The target is a GYD domain-containing protein from a Paracoccaceae bacterium.

Target sequence: MKTYIVYGRSNSEYASGMVSKPQNRIDVVKPMLDQFNIKIREFLFTSSESFNFFSIVEAENDSDVEALSAVVFSSGTWDSMHWSRAYDSQEYKKIYEKAHDGVNSYVTSMQLAGDG

Starting binder sequence: MELSERLSEEELERVLRAAAQIQDAFGPPRDEPIDPDDPEQRRKLLELAERHYDPIKAFIEIQEAAERS

In silico complex, binder last:
Amino acid sequence: MKTYIVYGRSNSEYASGMVSKPQNRIDVVKPMLDQFNIKIREFLFTSSESFNFFSIVEAENDSDVEALSAVVFSSGTWDSMHWSRAYDSQEYKKIYEKAHDGVNSYVTSMQLAGDG
Amino acid sequence: MELSERLSEEELERVLRAAAQIQDAFGPPRDEPIDPDDPEQRRKLLELAERHYDPIKAFIEIQEAAERS
Repeated sequence: MKTYIVYGRSNSEYASGMVSKPQNRIDVVKPMLDQFNIKIREFLFTSSESFNFFSIVEAENDSDVEALSAVVFSSGTWDSMHWSRAYDSQEYKKIYEKAHDGVNSYVTSMQLAGDG
Repeated sequence: MELSERLSEEELERVLRAAAQIQDAFGPPRDEPIDPDDPEQRRKLLELAERHYDPIKAFIEIQEAAERS
């Protein structure tokens, strides 16, 4: 299972519906995500200008998240929907270990220029 | 060519019901589920299905796979 962030901005029609009938949207969304084999870790609404919905999900493949995002966007009430891979702290360290190994020739050049 | 001309009656009904499910989950919150048999709601679902056919078809395929498991 890989970790993803999924976020976007719902439009005024969505907001009008929520004002008219306040409800807990995760209860409605979760059964749909189960069909995509996508697990919700966080499901949040916010007042940012760029986005007003933010989530953290787990999925087997990038394509499952892309398909989900396209389906959500097809509802017609989202101005934007975005996602990206996310990495936990251990995964992030391993990415930088690979970068560190790739810098070896540069570090050698710096050693010749100065006593470290 | 319109979806109603391209699809069999059975296929069209499946697409409209899938569009309704997508609306219920991700569209504007409502008191009642979308009714794809209500003429006005059906017209709106047809508009969405025309615009977003490929994602809706993908959703149907995911549902069918889940039913076979």

All structures and binding effects here are model predictions, and experiments might show something different.

## Trial 1: F26Y

Would the F26Y variant outcompete the starting design, our first baseline?

No, plausibly it would lose. In the binder's first helix, F26 nestles among the target's V29, M32, L33, V71 and V72, with backbone hydrogen bonds to S75, T77 and W78. The variant cannot be placed reliably, perhaps because this greasy pocket suits a hydroxyl poorly.

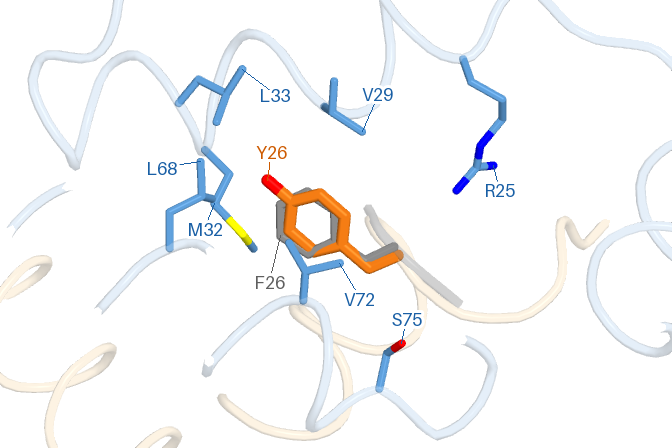
F26Y near the target's V29, M32, L33 and V72, with the old side chain gray, the new one orange and target residues blue. Only one of the repeated predictions is pictured each time, with dashes for its possible hydrogen bonds; a bond that most other predictions lack is treated as absent in the text.

## Trial 2: F26M/H52W

What is the verdict on F26M/H52W: a help, a hindrance or neither?

A predicted hindrance. Flexible methionine replaces the pocket's rigid ring, while bulky tryptophan replaces H52, a second-helix residue resting against the target's S74. No dependable binding arrangement emerges, and either edit could be responsible.

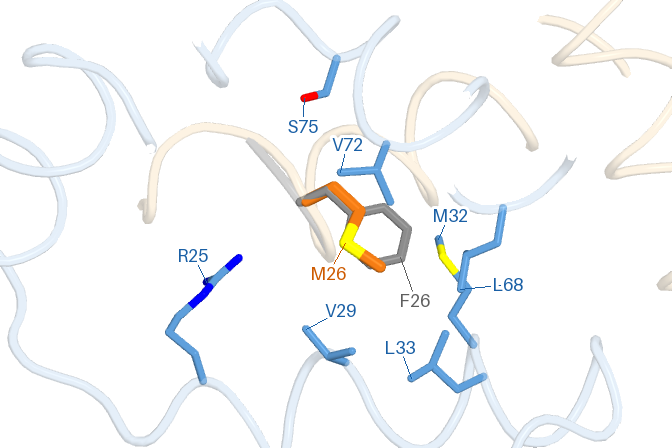
F26M near the target's V29, M32, L33 and V72.

## Trial 3: Q21M

Should I expect Q21M to boost binding?

No, expect little change. Both glutamine and methionine at this first-helix position only graze the target's M32, so the extra hydrophobicity probably goes unused. The binder's Q23 loses a hydrogen bond to the target's S75 backbone, at no evident cost. The baseline stays.

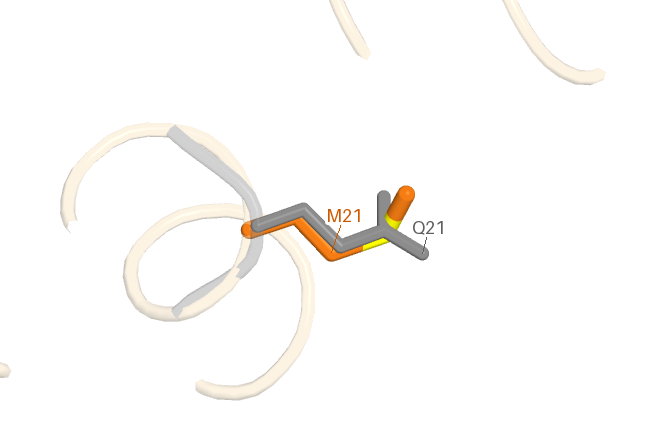
Q21M, with no target residue close enough to be drawn.

## Trial 4: F26L/F59W

Is F26L/F59W expected to keep, gain or lose binding?

It is likely to lose binding. Leucine shrinks the pocket residue, while tryptophan enlarges F59, which lies in the second helix against the target's M32, F36 and V71. Two hydrophobic contact sites change together and the variant's placement becomes uncertain, so neither edit can be singled out.

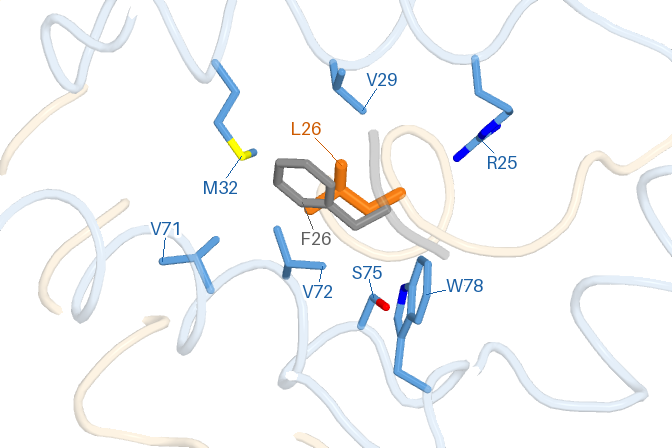
F26L near the target's V29, M32, V71 and V72.

## Trial 5: A66Y

Is A66Y a gain-of-affinity edit?

Yes, predicted affinity improves. Near the end of the binder's second helix, A66 makes no lasting contact, whereas tyrosine reaches the target's Q35. The larger side chain probably helps by covering surface that alanine cannot. A66Y joins the baseline.

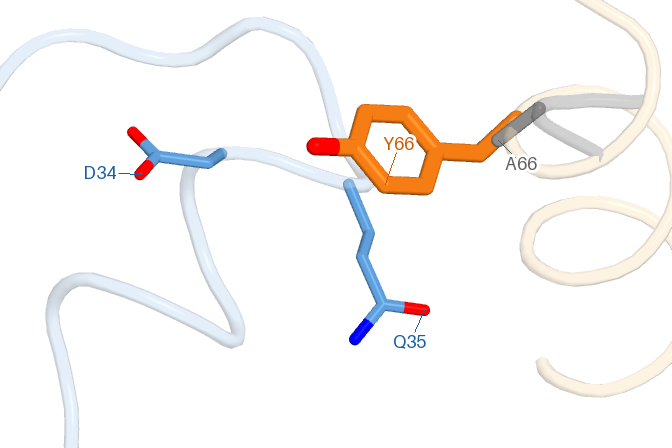
A66Y beside the target's D34 and Q35.

## Trial 6: P28G

Does the P28G variant gain or lose affinity?

It gains predicted affinity. In the loop after the first helix, P28 leans on the target's E13 and T77, while glycine only brushes Y14 and R25. The binder's G27 gains a backbone hydrogen bond to T77, and its I62 meets the target's Q35. Meanwhile, the binder's Q23 loses its bond to S75, and F26 its bonds to S75 and T77. Glycine's flexibility may let the loop settle more comfortably. P28G is carried forward.

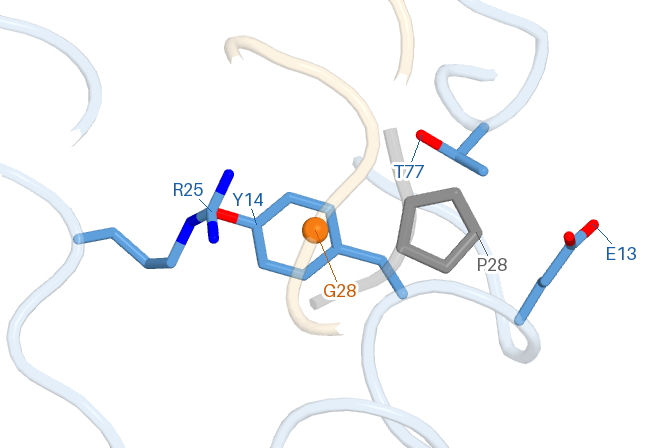
P28G near the target's E13, Y14, R25 and T77.

## Trial 7: P55V

Would the P55V variant outcompete the baseline?

No, it would probably lose. Both residues at this second-helix position touch the target's A70 and V71, so the local contacts do not explain the decline. The binder's I62 loses touch with the target's Q35, hinting that the helix sits differently without proline.

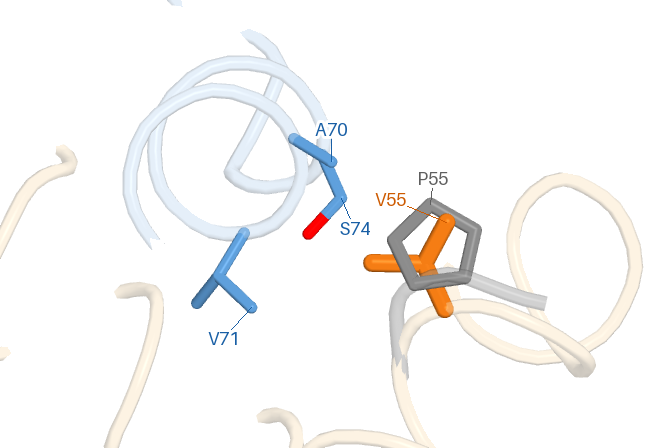
P55V beside the target's A70, V71 and S74.

## Trial 8: F26E

Is F26E a help, a hindrance or neither?

A major hindrance, by prediction. The baseline's F26 is surrounded by the target's V29, M32, L33, L68, V71 and V72, and the glutamate variant finds no convincing fit. Burying a charge among these nonpolar side chains would probably be very costly.

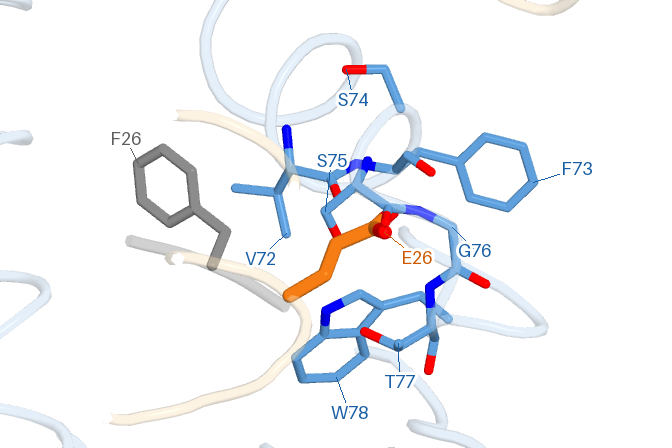
F26E, laid onto the earlier design's pose, near the target's V72, S75 and W78.

## Trial 9: D31S

Should I expect D31S to strengthen binding?

No, expect about the same. The binder's loop residue D31 hydrogen-bonds to the target's S20 and, through the backbone, to K21, while serine holds no steady contact. These polar bonds may add little because water can replace them. The baseline keeps D31.

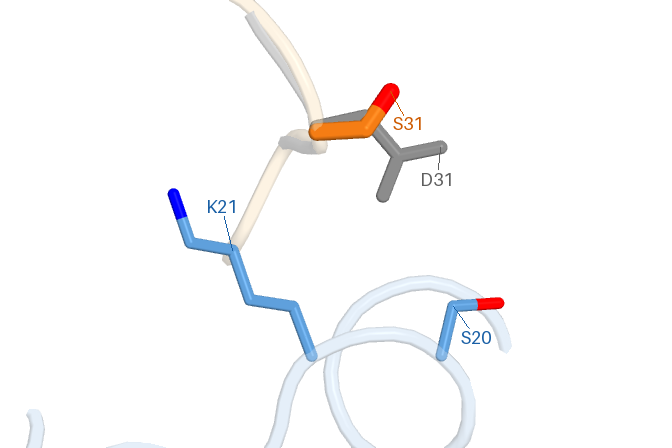
D31S beside the target's S20 and K21.

## Trial 10: D24A/A25Y

Is D24A/A25Y likely to keep, gain or lose binding?

It is likely to gain binding. In the first helix, A24 gives up aspartate's backbone hydrogen bond to the target's R25 and only skims R25 and V28. The binder's Y25 keeps alanine's backbone bond to R25 and its contact with the target's M32, while the binder's Q23 regains its bond to S75. The ring may cover M32 better, but the two edits' effects cannot be separated. Both enter the baseline.

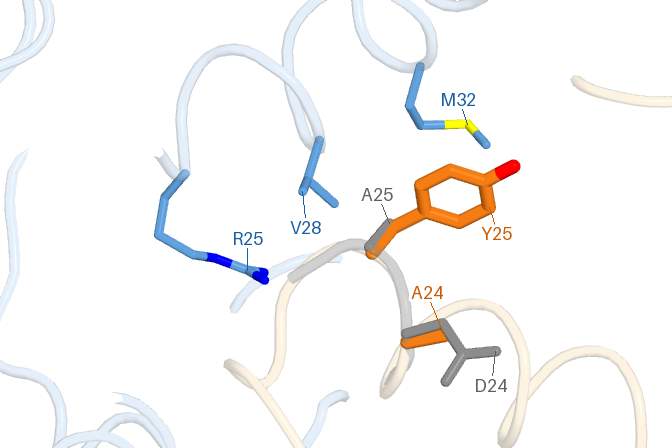
D24A/A25Y near the target's R25, V28 and M32.

## Trial 11: L3E/L48Y

Is L3E/L48Y a gain-of-affinity pair?

No, it sharply reduces predicted affinity. L3, near the binder's N-terminus, has no stable target contact, while L48 in the second helix rests against the target's S75. The variant has no trustworthy bound position. Tyrosine may crowd the interface, or glutamate may unsettle the binder's own fold.

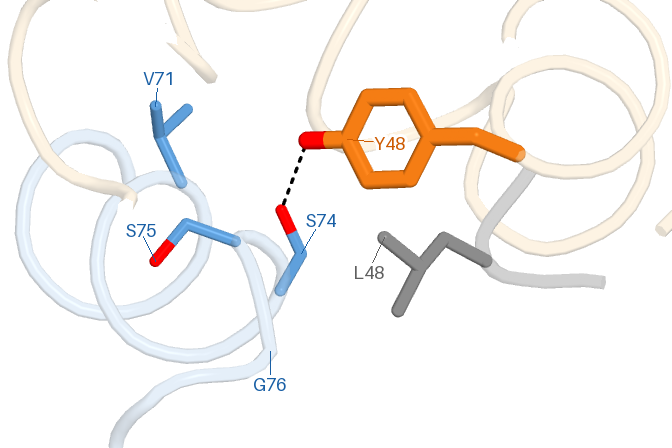
L48Y near the target's V71, S74, S75 and G76.

## Trial 12: F26L/P29H

Does the F26L/P29H variant gain or lose affinity?

It loses a great deal of predicted affinity. Besides removing the pocket's aromatic ring, it replaces the loop proline that fits against the target's G17, M18, K21, Q23 and R25. How it would dock is unclear. An underfilled pocket, a reshaped loop or both could be to blame.

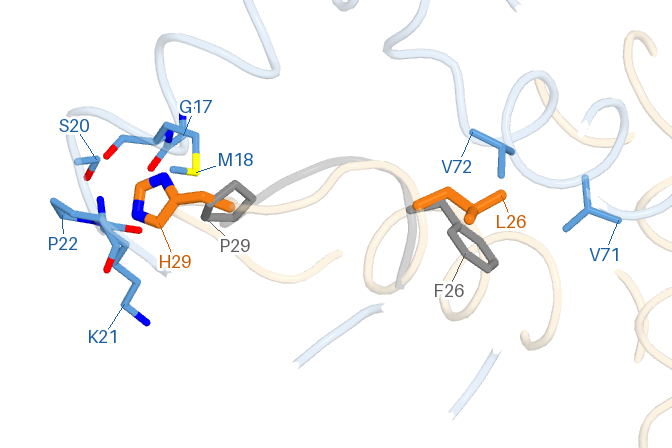
F26L/P29H, laid onto the earlier design's pose, near the target's G17, M18, K21, V71 and V72.

## Trial 13: F59W

Would the F59W variant outcompete the baseline?

No, plausibly it would fall behind. Tryptophan touches the target's M32, F36 and V71, as phenylalanine does. At the target's Q35, the binder's Q63 gains a hydrogen bond but I62 loses contact. The larger ring may nudge the second helix out of its preferred position.

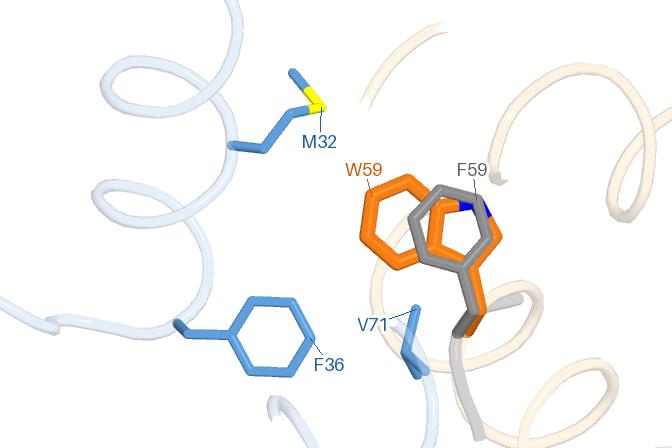
F59W against the target's M32, F36 and V71.

## Trial 14: Q23R/Y66W

What is the verdict on Q23R/Y66W for binding?

A predicted help. In the first helix, arginine keeps glutamine's hydrogen bond to the target's S75 backbone and adds a salt bridge to E13. In the second, tryptophan extends tyrosine's contact with the target's Q35 to D34. The binder's Y25 also reaches the target's V28. Charge pairing and broader coverage could each contribute, and both edits join the baseline.

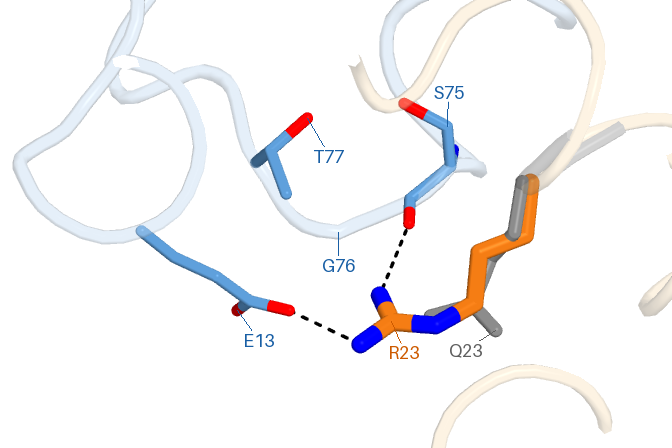
Q23R near the target's E13, S75 and T77.

## Trial 15: I22V/H52S

Should I expect I22V/H52S to boost binding?

No, expect a steep decline. In the first helix, V22 retains isoleucine's contacts with the target's V71 and S75. In the second, S52 keeps the target's S74 but loses histidine's reach to F73. The binder's R23 now touches T77 but loses its bond to S75, R30 loses a salt bridge to E13, and I62 leaves Q35. Shrinking both side chains may loosen the whole interface, though their shares are unknown.

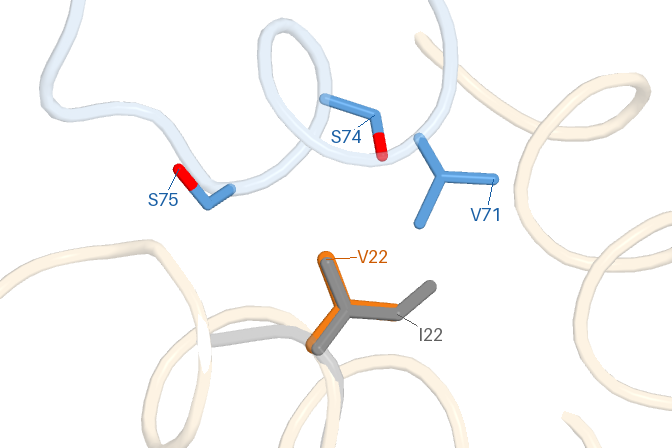
I22V beside the target's V71, S74 and S75.

## Trial 16: A24P

Is A24P expected to keep, gain or lose binding?

It is likely to lose heavily. A24 makes only glancing contact with the target's R25 and V28, yet the proline variant cannot be docked with confidence. Proline lacks a backbone amide hydrogen and may distort the first helix just ahead of the binder's Y25 and F26.

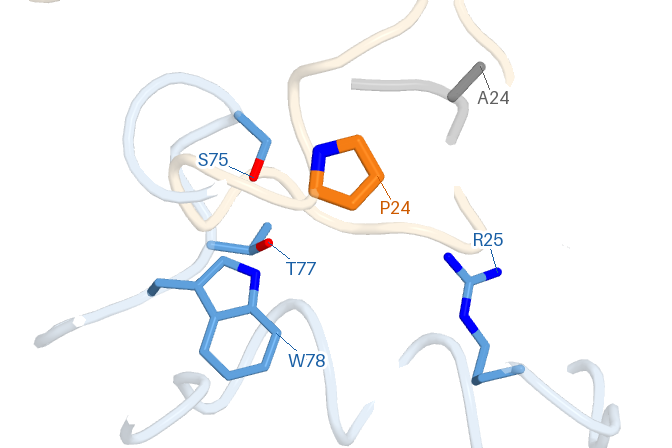
A24P, laid onto the earlier design's pose, near the target's R25, S75, T77 and W78.

## Trial 17: I22N/P29D

Is I22N/P29D a gain-of-affinity pair?

No, predicted affinity falls sharply. Asparagine replaces the isoleucine against the target's V71 and S75, and aspartate replaces the proline against its G17, M18 and nearby residues. No credible bound arrangement remains. Polar groups may suit these close contacts poorly, but neither edit is tested alone.

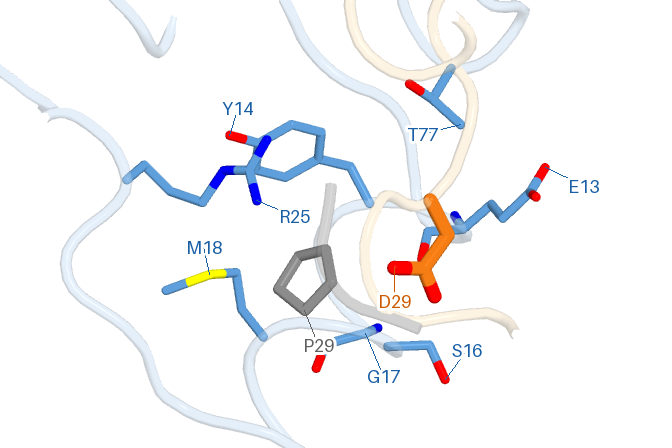
P29D, laid onto the earlier design's pose, near the target's G17, M18 and R25.

## Trial 18: F59V

Does the F59V variant gain or lose affinity?

It loses much of its predicted affinity. Valine still touches the target's V71 but no longer reaches M32 or F36. The binder's Y25, I62 and W66 also lose contact with the target's V28, Q35 and D34, respectively. Since tryptophan fares worse here too, phenylalanine seems well sized for this patch.

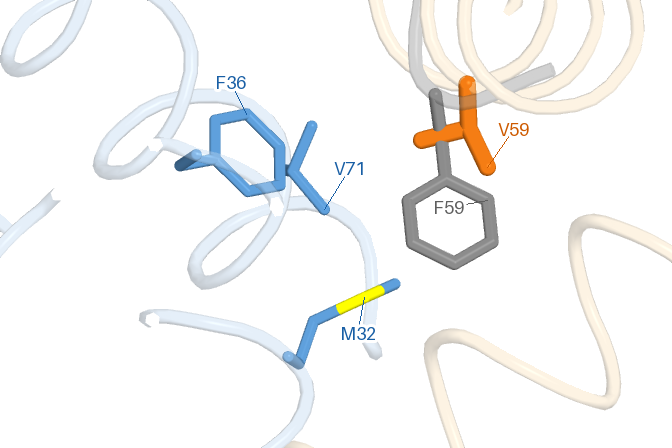
F59V near the target's M32, F36 and V71.

## What does this target want from a binder?

The best design comes from trial 14 and carries Q23R/D24A/A25Y/P28G/A66W. It has a confidently modelled interface and is predicted to bind far better than the starting design.

Final binder sequence: MELSERLSEEELERVLRAAAQIRAYFGGPRDEPIDPDDPEQRRKLLELAERHYDPIKAFIEIQEAWERS

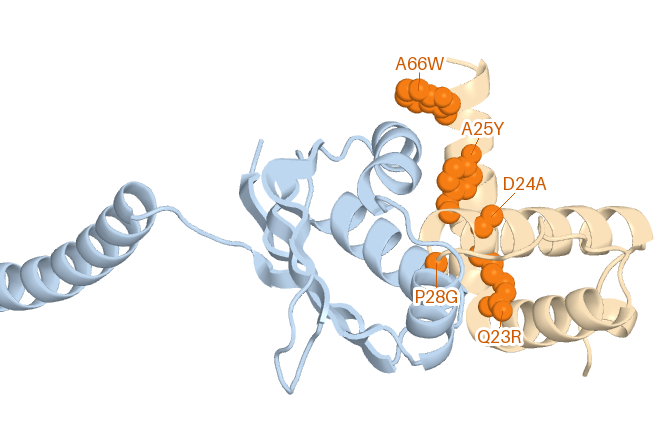
The final complex, with the target pale blue, the binder pale orange and side chains that differ from the start as orange spheres.

The predictions favor phenylalanines at binder positions 26 and 59. F26 fills the hydrophobic pocket lined by the target's V29, M32, L33, L68, V71 and V72, while F59 covers M32, F36 and V71. Every variant that replaces either one fares worse.

Around this core, they favor flexible glycine at binder position 28 and a large aromatic at 66, beside the target's Q35. The binder's A24 with Y25, and R23 with W66, are supported as pairs, with R23 supplying a positive charge for the target's E13. Proline is preferred to valine at 55. The binder's I22, P29, L48 and H52 look worth keeping, although each is changed only alongside another edit. The edits tried at 21 and 31 make little difference.

The predictions argue against polar or charged groups in the F26 pocket, a larger or smaller side chain at 59, and proline at 24 in the first helix.